Scientist: How does a small protein grip a site where greasy leucine, methionine and proline side chains lie among positive charges and loop backbone? The target is a plasmid stabilization system protein from Pseudomonadota, and the design is a 63-residue minibinder.

Target sequence: MKVILLEPALHELTEARDYYLKQASARIAAAFVEQFESTAALILAHPKLGKPVSSRVRAMPISRFPYSVIYRITPDAIIVLAIAHQRRRPTYWVQRR

Starting binder: MSKEQLLKALKEPRRNGFLTDDNFEGLDEDDPDVKIWKRFREAFRTAKSDEEYLSKILEILSQ

Modelled complex:
């Protein structure tokens, strides 16, 4: 089983990393990416551990950062629909498949 | 992933707020995923030790 980021999710991950790179430091930006990778590994190991947030869609918080991995489970992959900021409303990703 | 790594992830500070979030907006209470999630919350609330908590989570995940 593998992790696949939809284009909007990859863009959001990149935007968040770039935000921390510009507004904090390269070290903090790297830590964010490392925490995303650790969260993806946790989801791969235990896909059902995430909180259900809509039909067949789950959320897993990224440690130390105000983002969550929004994902769904297929037989072959974990599909990452969004890297969502926890203070934003989920309306912008609920239509992603 | 080792049992120790899983327990560490389950105890991260953000998970306490994550596990107590009752917002299931737009989801049926009979949804199987909502039922599984509520069992995770029950395990967190009722476990008397780290070992019991991990055991309950692993049992739920095996289904």
């Amino acid at each position: 089983m593998k992790v696949i980021l939809l284009e909007p999710a990859l863009h959001e991950l990149t935007e968040a990393r770039d935000y921390y790179l510009k507004q904090a430091s390269a070290r903090i930006a790297a830590a964010f990416v490392e925490q995303f990778e650790s969260t993806a590994a946790l989801i791969l190991a235990h896909p059902k551990l995430g909180k259900p947030v809509s039909s067949r869609v789950r959320a897993m918080p990224i440690s130390r950062f105000p983002y969550s991995v929004i994902y769904r489970i297929t037989p072959d992959a974990i599909i990452v629909l969004a890297i969502a900021h926890q203070r934003r409303r989920p309306t912008y990703w609920v239509q992603r498949r | 992933m080792s049992k120790e790594q899983l327990l560490k992830a389950l105890k991260e500070p953000r998970r306490n707020g994550f596990l107590t979030d009752d917002n299931f907006e737009g989801l049926d209470e009979d949804d199987p995923d909502v039922k599984i999630w509520k069992r995770f919350r029950e395990a967190f609330r009722t476990a008397k030790s780290d070992e019991e908590y991990l055991s309950k989570i692993l049992e739920i995940l095996s289904q």

Colleague: It has to cover the nonpolar surface without stranding polar groups. Every structure and binding effect we discuss is computed, not measured.

Scientist: The first round makes three substitutions in the binder: E12T, R15A and F18Y. What happens?

Colleague: Affinity is expected to stay about the same, so the starting design stands. In the binder's loop, Y18 keeps much of the phenylalanine's packing and adds hydrogen bonds to the backbone of target L49, K51 and A59. In helix 1, T12 settles against target S63, while A15 gives up marginal contacts. The new bonds may only repay the cost of displacing water.

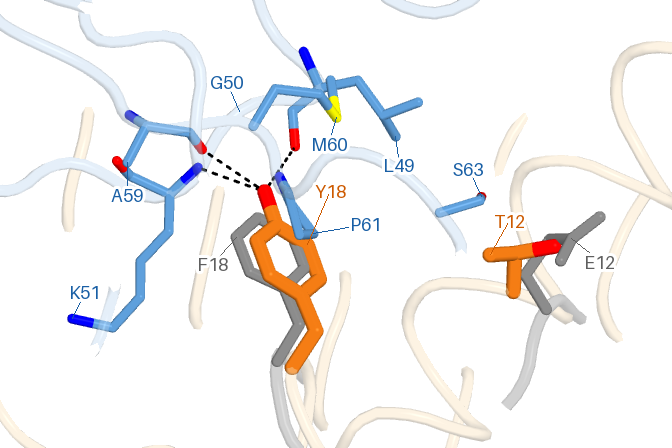
F18Y and E12T near target L49, K51, A59 and S63, with old side chains gray, new ones orange and target residues blue. These views use one predicted model apiece and draw its polar contacts as dashes; the text goes by what most predictions agree on, which may be fewer bonds.

Scientist: What about P13L, W37Y and Y53L?

Colleague: These are expected to enhance affinity greatly, giving the best design so far. In helix 1, P13 has no lasting contact, whereas L13 reaches target M60 and P61. In helix 2, Y37 holds target K51 and P52 as tryptophan does, but loses G50. Binder position 53 stays off the interface. Leucine covering a nonpolar patch is a plausible cause, though no substitution is isolated.

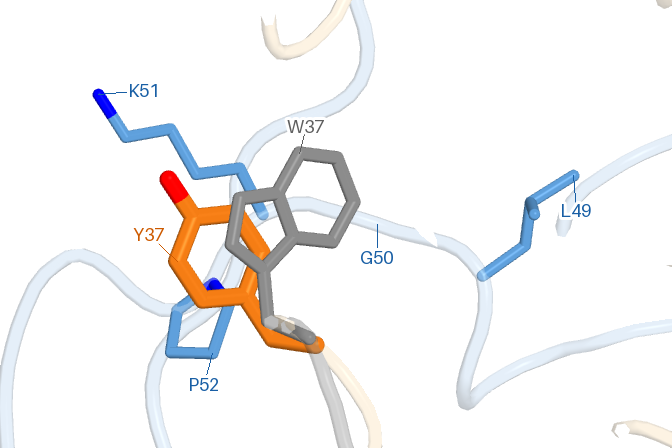
W37Y beside target G50, K51 and P52.

Scientist: Building on that, L27F?

Colleague: No real change in affinity is expected, and leucine stays. Either side chain at this loop position lies against target P52, V53 and S54, so the ring seems to offer nothing extra.

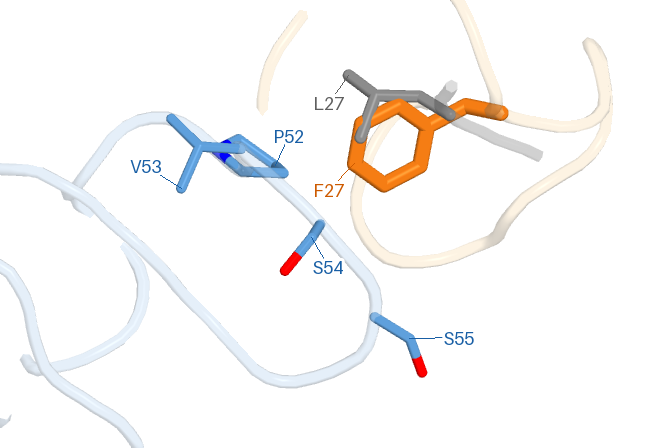
L27F beside target P52, V53 and S54.

Scientist: And A9R, E12T and N16E, all in helix 1?

Colleague: Predicted affinity holds level, so none is kept. R9 retains alanine's contact with target L42 and hydrogen-bonds to S38. E16 turns glancing contacts into hydrogen bonds with target S63 and the R64 backbone, while T12 remains peripheral. Water may compete well for these polar partners.

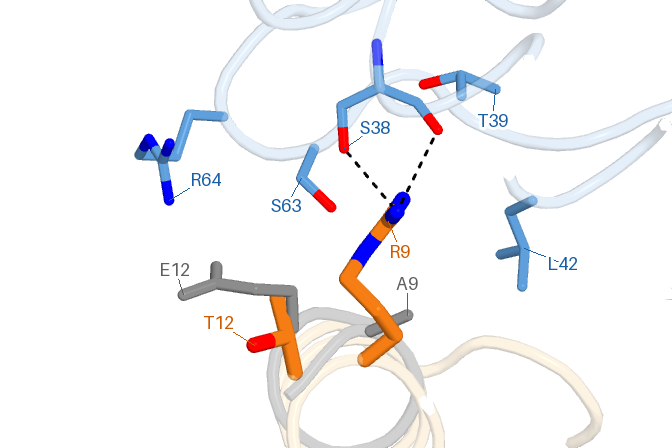
A9R and E12T with target S38, L42, S63 and R64.

Scientist: How do E12S, D33K and Y37G fare?

Colleague: They are expected to reduce affinity sharply and are dropped. No reliable bound arrangement emerges, so only the old contacts offer clues. Binder D33 forms a salt bridge with target R58, which lysine could repel, and glycine removes the ring resting on target K51 and P52.

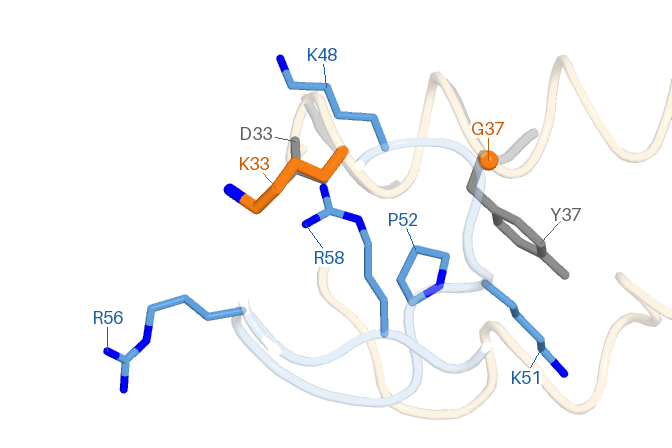
D33K and Y37G laid onto the earlier design's pose, near target K51, P52 and R58.

Scientist: What of E12Q, L27F and Y37E?

Colleague: This set is also expected to reduce affinity greatly, and is discarded without a trustworthy model of the complex. L27F alone is neutral and binder position 12 is peripheral, so suspicion falls on Y37E. A carboxylate probably cannot replace a ring against target P52, even with a lysine nearby.

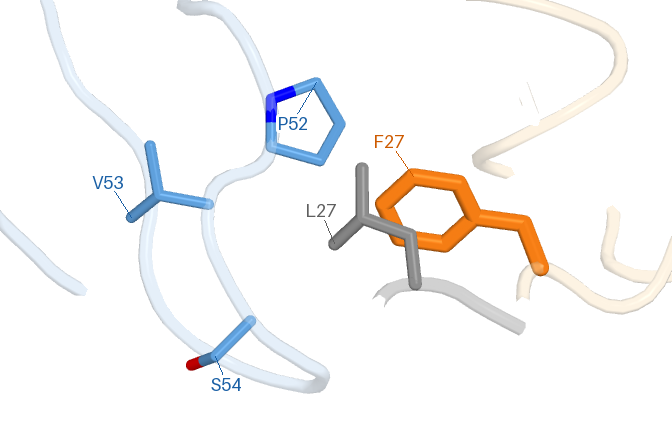
L27F with target P52, V53 and S54.

Scientist: L10W by itself?

Colleague: It is expected to reduce affinity substantially, so L10 remains. The helix 1 leucine grazes target L49, while tryptophan meets target H46 instead. Elsewhere, binder M1 loses target A45 and the contacts around target K51 rearrange. The bulky ring may disturb how the binder sits.

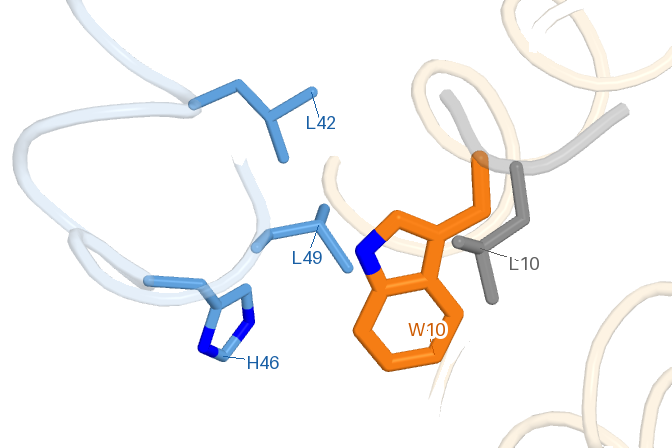
L10W among target L42, H46 and L49.

Scientist: What does K8Q do?

Colleague: That substitution is expected to enhance affinity, and it joins the best design so far. Neither side chain at this helix 1 position steadily touches the target, and binder L27 loses target S54. The contacts don't explain the gain.

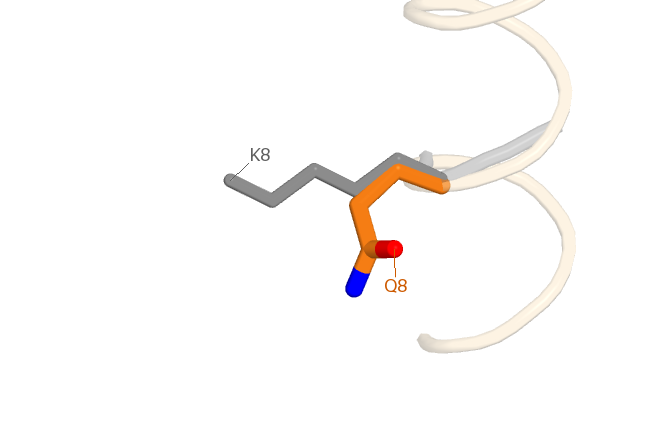
K8Q, with no target residue near enough to draw.

Scientist: Next, L6F, D30N and F40I?

Colleague: Together they are expected to enhance affinity, and all carry forward. In helix 1, L6 touches only target H46, but F6 spans L42, H46 and L49. I40 in helix 2 preserves the contact with target L49, and loop residue N30 has no partner. Binder L10 and L61 also gain packing against target L49 and K48, respectively. Fuller coverage of this largely nonpolar patch may account for the result.

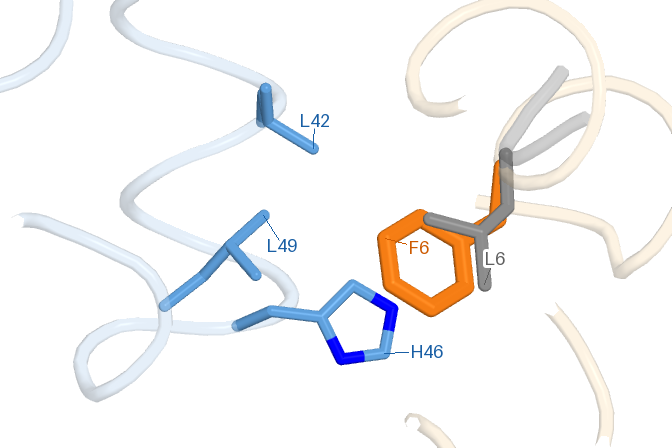
L6F with target L42, H46 and L49.

Scientist: Then F6L, A9T and F18V?

Colleague: The combination is expected to reduce affinity markedly and is set aside. L6 loses target L42 and L49, and V18 keeps target P61 but no longer reaches L49 or M60. T9 meets target L42 just as alanine does. Shrinking two aromatic side chains probably uncovers hydrophobic surface, though their shares cannot be separated.

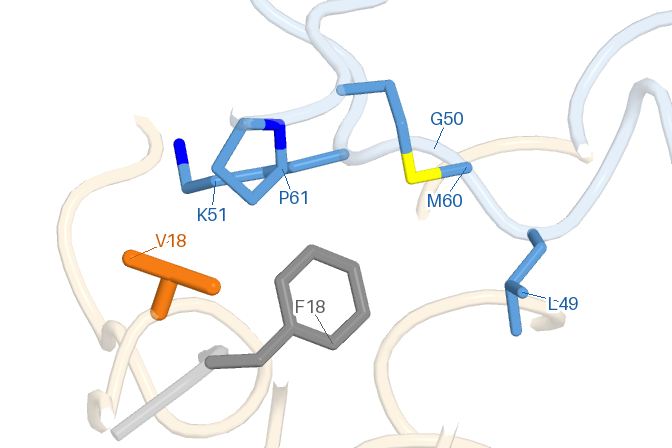
F18V near target L49, M60 and P61.

Scientist: How about E12T, I36Q and R41Q?

Colleague: Affinity is expected to be essentially unchanged, and none is adopted. Before and after, binder position 12 only brushes target S63, position 36 skims target K48, and position 41 has no steady partner. These look like tolerant positions.

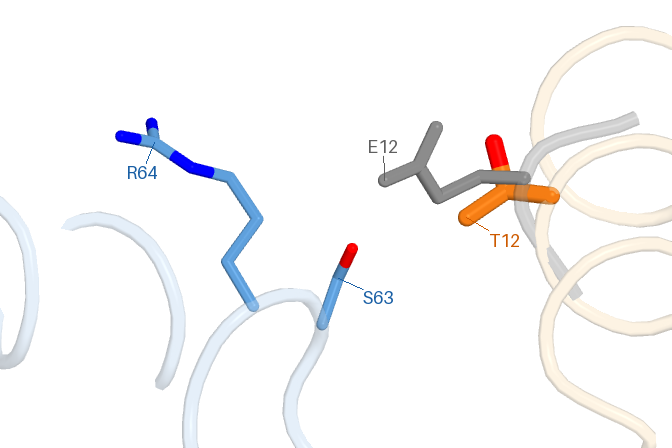
E12T beside target S63 and R64.

Scientist: What comes of E12I, L19G and D50P?

Colleague: This round is expected to enhance affinity and becomes the best design so far. I12 stays marginal, G19 gives up the loop leucine's contact with target K51, and P50 in helix 3 is off the interface. Meanwhile binder V34 gains target P52, and Y37 gains target G50. Glycine and proline might adjust the backbone favorably, but the contacts leave the cause unclear.

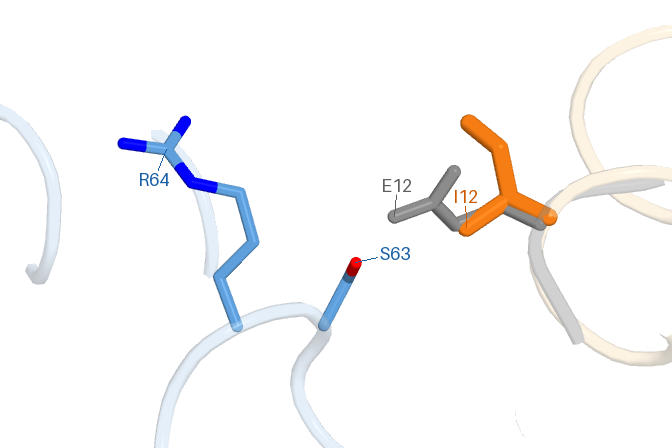
E12I beside target S63 and R64.

Scientist: And F6Q, Y37Q and L61Y?

Colleague: They are expected to reduce affinity severely, so they go no further. The binder cannot be placed with confidence. Glutamines replace the rings covering target L42, H46 and L49 and target G50 through P52, while tyrosine enlarges a helix 3 residue adjoining target H46 and K48. Lost nonpolar packing is a reasonable guess.

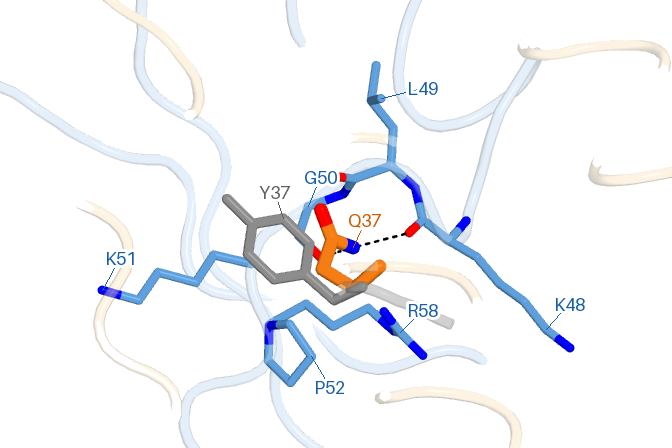
Y37Q near target G50, K51 and P52.

Scientist: What about Q8K, K56R and E59A?

Colleague: Expected affinity hardly moves, and the best design so far stands. None of these binder positions steadily contacts the target, before or after. Restoring lysine has no evident cost in this company, which cautions against treating Q8 as essential.

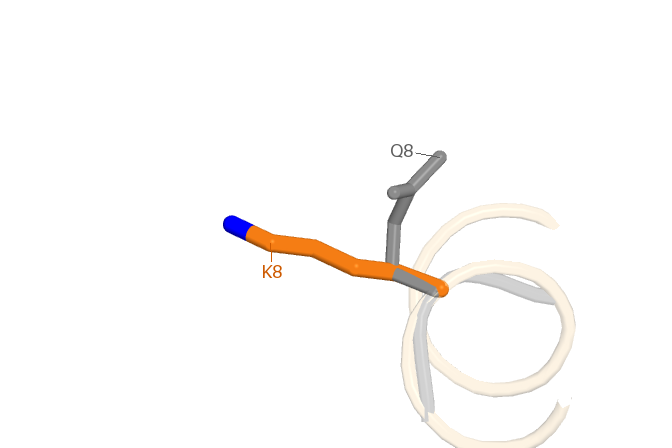
Q8K, with no target residue within drawing range.

Scientist: Suppose Q8K comes with I12E and Y37W?

Colleague: That is expected to leave affinity about where it is, so nothing carries over. E12 gains a salt bridge with target R64, perhaps offset by binder R15 approaching the same positive charge. W37 covers target G50, K51 and P52 just as tyrosine does, suggesting that either ring serves.

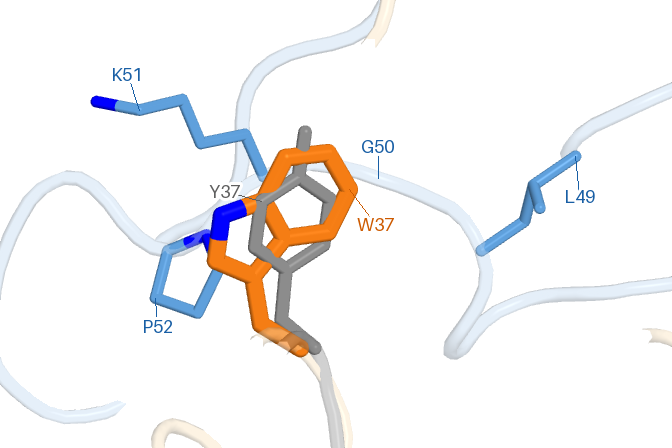
Y37W alongside target G50, K51 and P52.

Scientist: L10H, D21G and L61A?

Colleague: These are expected to reduce affinity by a wide margin and are rejected. With no dependable pose, we can only infer why. Histidine puts a polar ring where leucine meets target L49, glycine removes the loop's salt bridge with target K51, and alanine shortens the side chain reaching target H46 and K48.

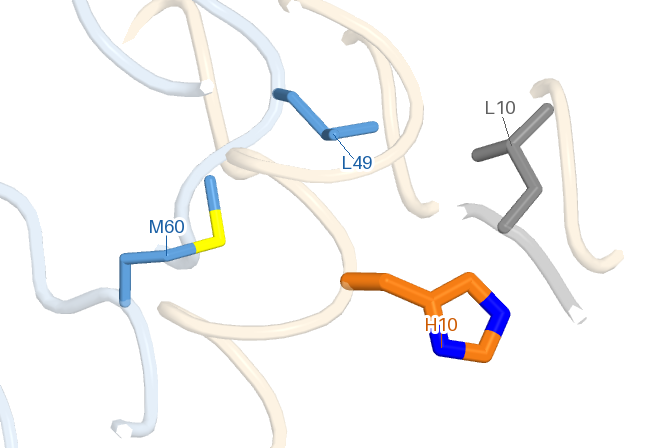
L10H laid onto the earlier design's pose, near target L49 and M60.

Scientist: What does F18Y do alone?

Colleague: No appreciable shift in affinity is predicted, so F18 stays. Phenylalanine lies against target L49 and P61. Tyrosine lies against target M60 and P61 and hydrogen-bonds to the L49 and K51 backbone. As in the first round, burying the hydroxyl may cost about what its bonds return.

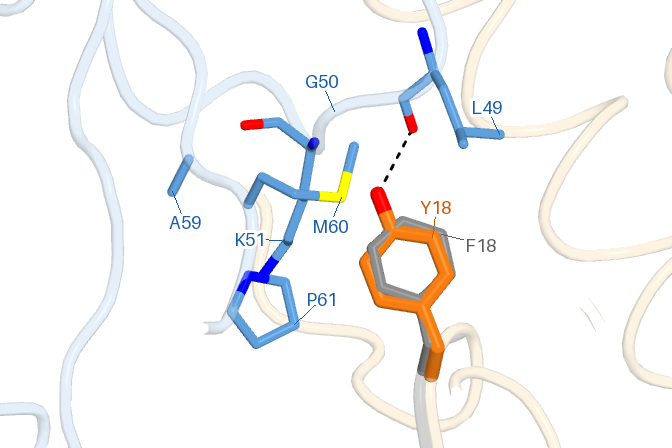
F18Y with target L49, K51, M60 and P61.

Scientist: How do N16Q, F24L and E59A turn out?

Colleague: They are expected to preserve affinity without improving it, and aren't kept. Q16 trades a hydrogen bond to target S63 for simple packing, loop residue L24 meets target K51 more fully than phenylalanine does, and binder A59 has no partner. These small exchanges may balance.

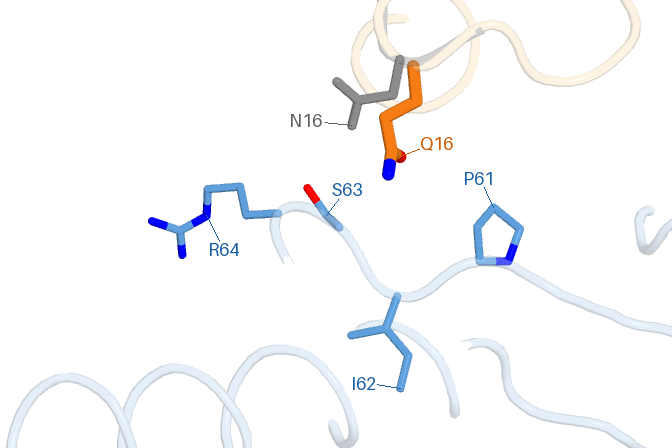
N16Q near target P61, S63 and R64.

Scientist: And N16S, F24L and Y37F?

Colleague: Similar affinity is expected here too, leaving the best design so far in place. S16 loses the hydrogen bond to target S63, and L24 rests on target K51 and P52. F37 keeps tyrosine's packing, so the hydroxyl appears dispensable. Binder D22 takes over from D21 in the salt bridge with target K51.

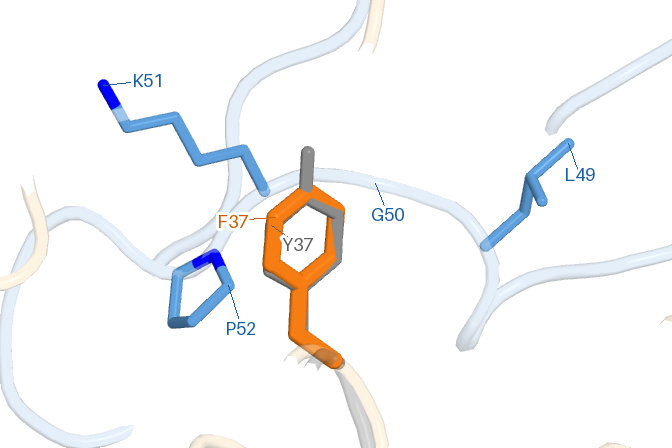
Y37F alongside target G50, K51 and P52.

Scientist: Which design is best overall?

Colleague: The one from round twelve, carrying L6F, K8Q, E12I, P13L, L19G, D30N, W37Y, F40I, D50P and Y53L. Together these are expected to enhance affinity greatly over the start, and the interface is predicted with confidence.

Final binder: MSKEQFLQALKILRRNGFGTDDNFEGLDENDPDVKIYKRIREAFRTAKSPEELLSKILEILSQ

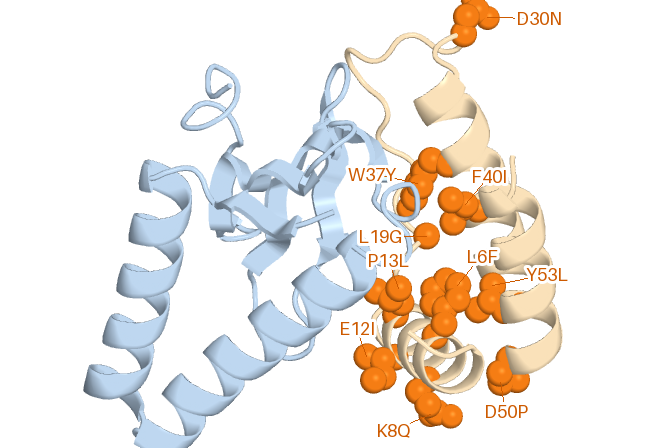
The whole final complex, with the target pale blue, the binder pale orange and side chains that differ from the start as orange spheres.

Scientist: So what does this target want from a binder?

Colleague: The predictions favor nonpolar coverage of three patches. Target L42, H46 and L49 take binder F6, supported by the aliphatic L10, I40 and L61. Target M60 and P61 suit leucine at binder position 13 and phenylalanine or tyrosine at 18. Target G50 through P52 calls for an aromatic ring at binder position 37, whether tyrosine, tryptophan or phenylalanine. Alongside these, the binder's acidic D21 and D33 pair with target K51 and R58.

Extra hydrogen bonds bring little predicted benefit, and binder positions 12 and 16 tolerate variety. The predictions argue directly against tryptophan at binder position 10. From combined substitutions only, they also argue against shrinking the rings at 6 and 18, putting glycine, glutamate or glutamine at 37, and removing or reversing the acidic charges that face the target's lysine and arginine.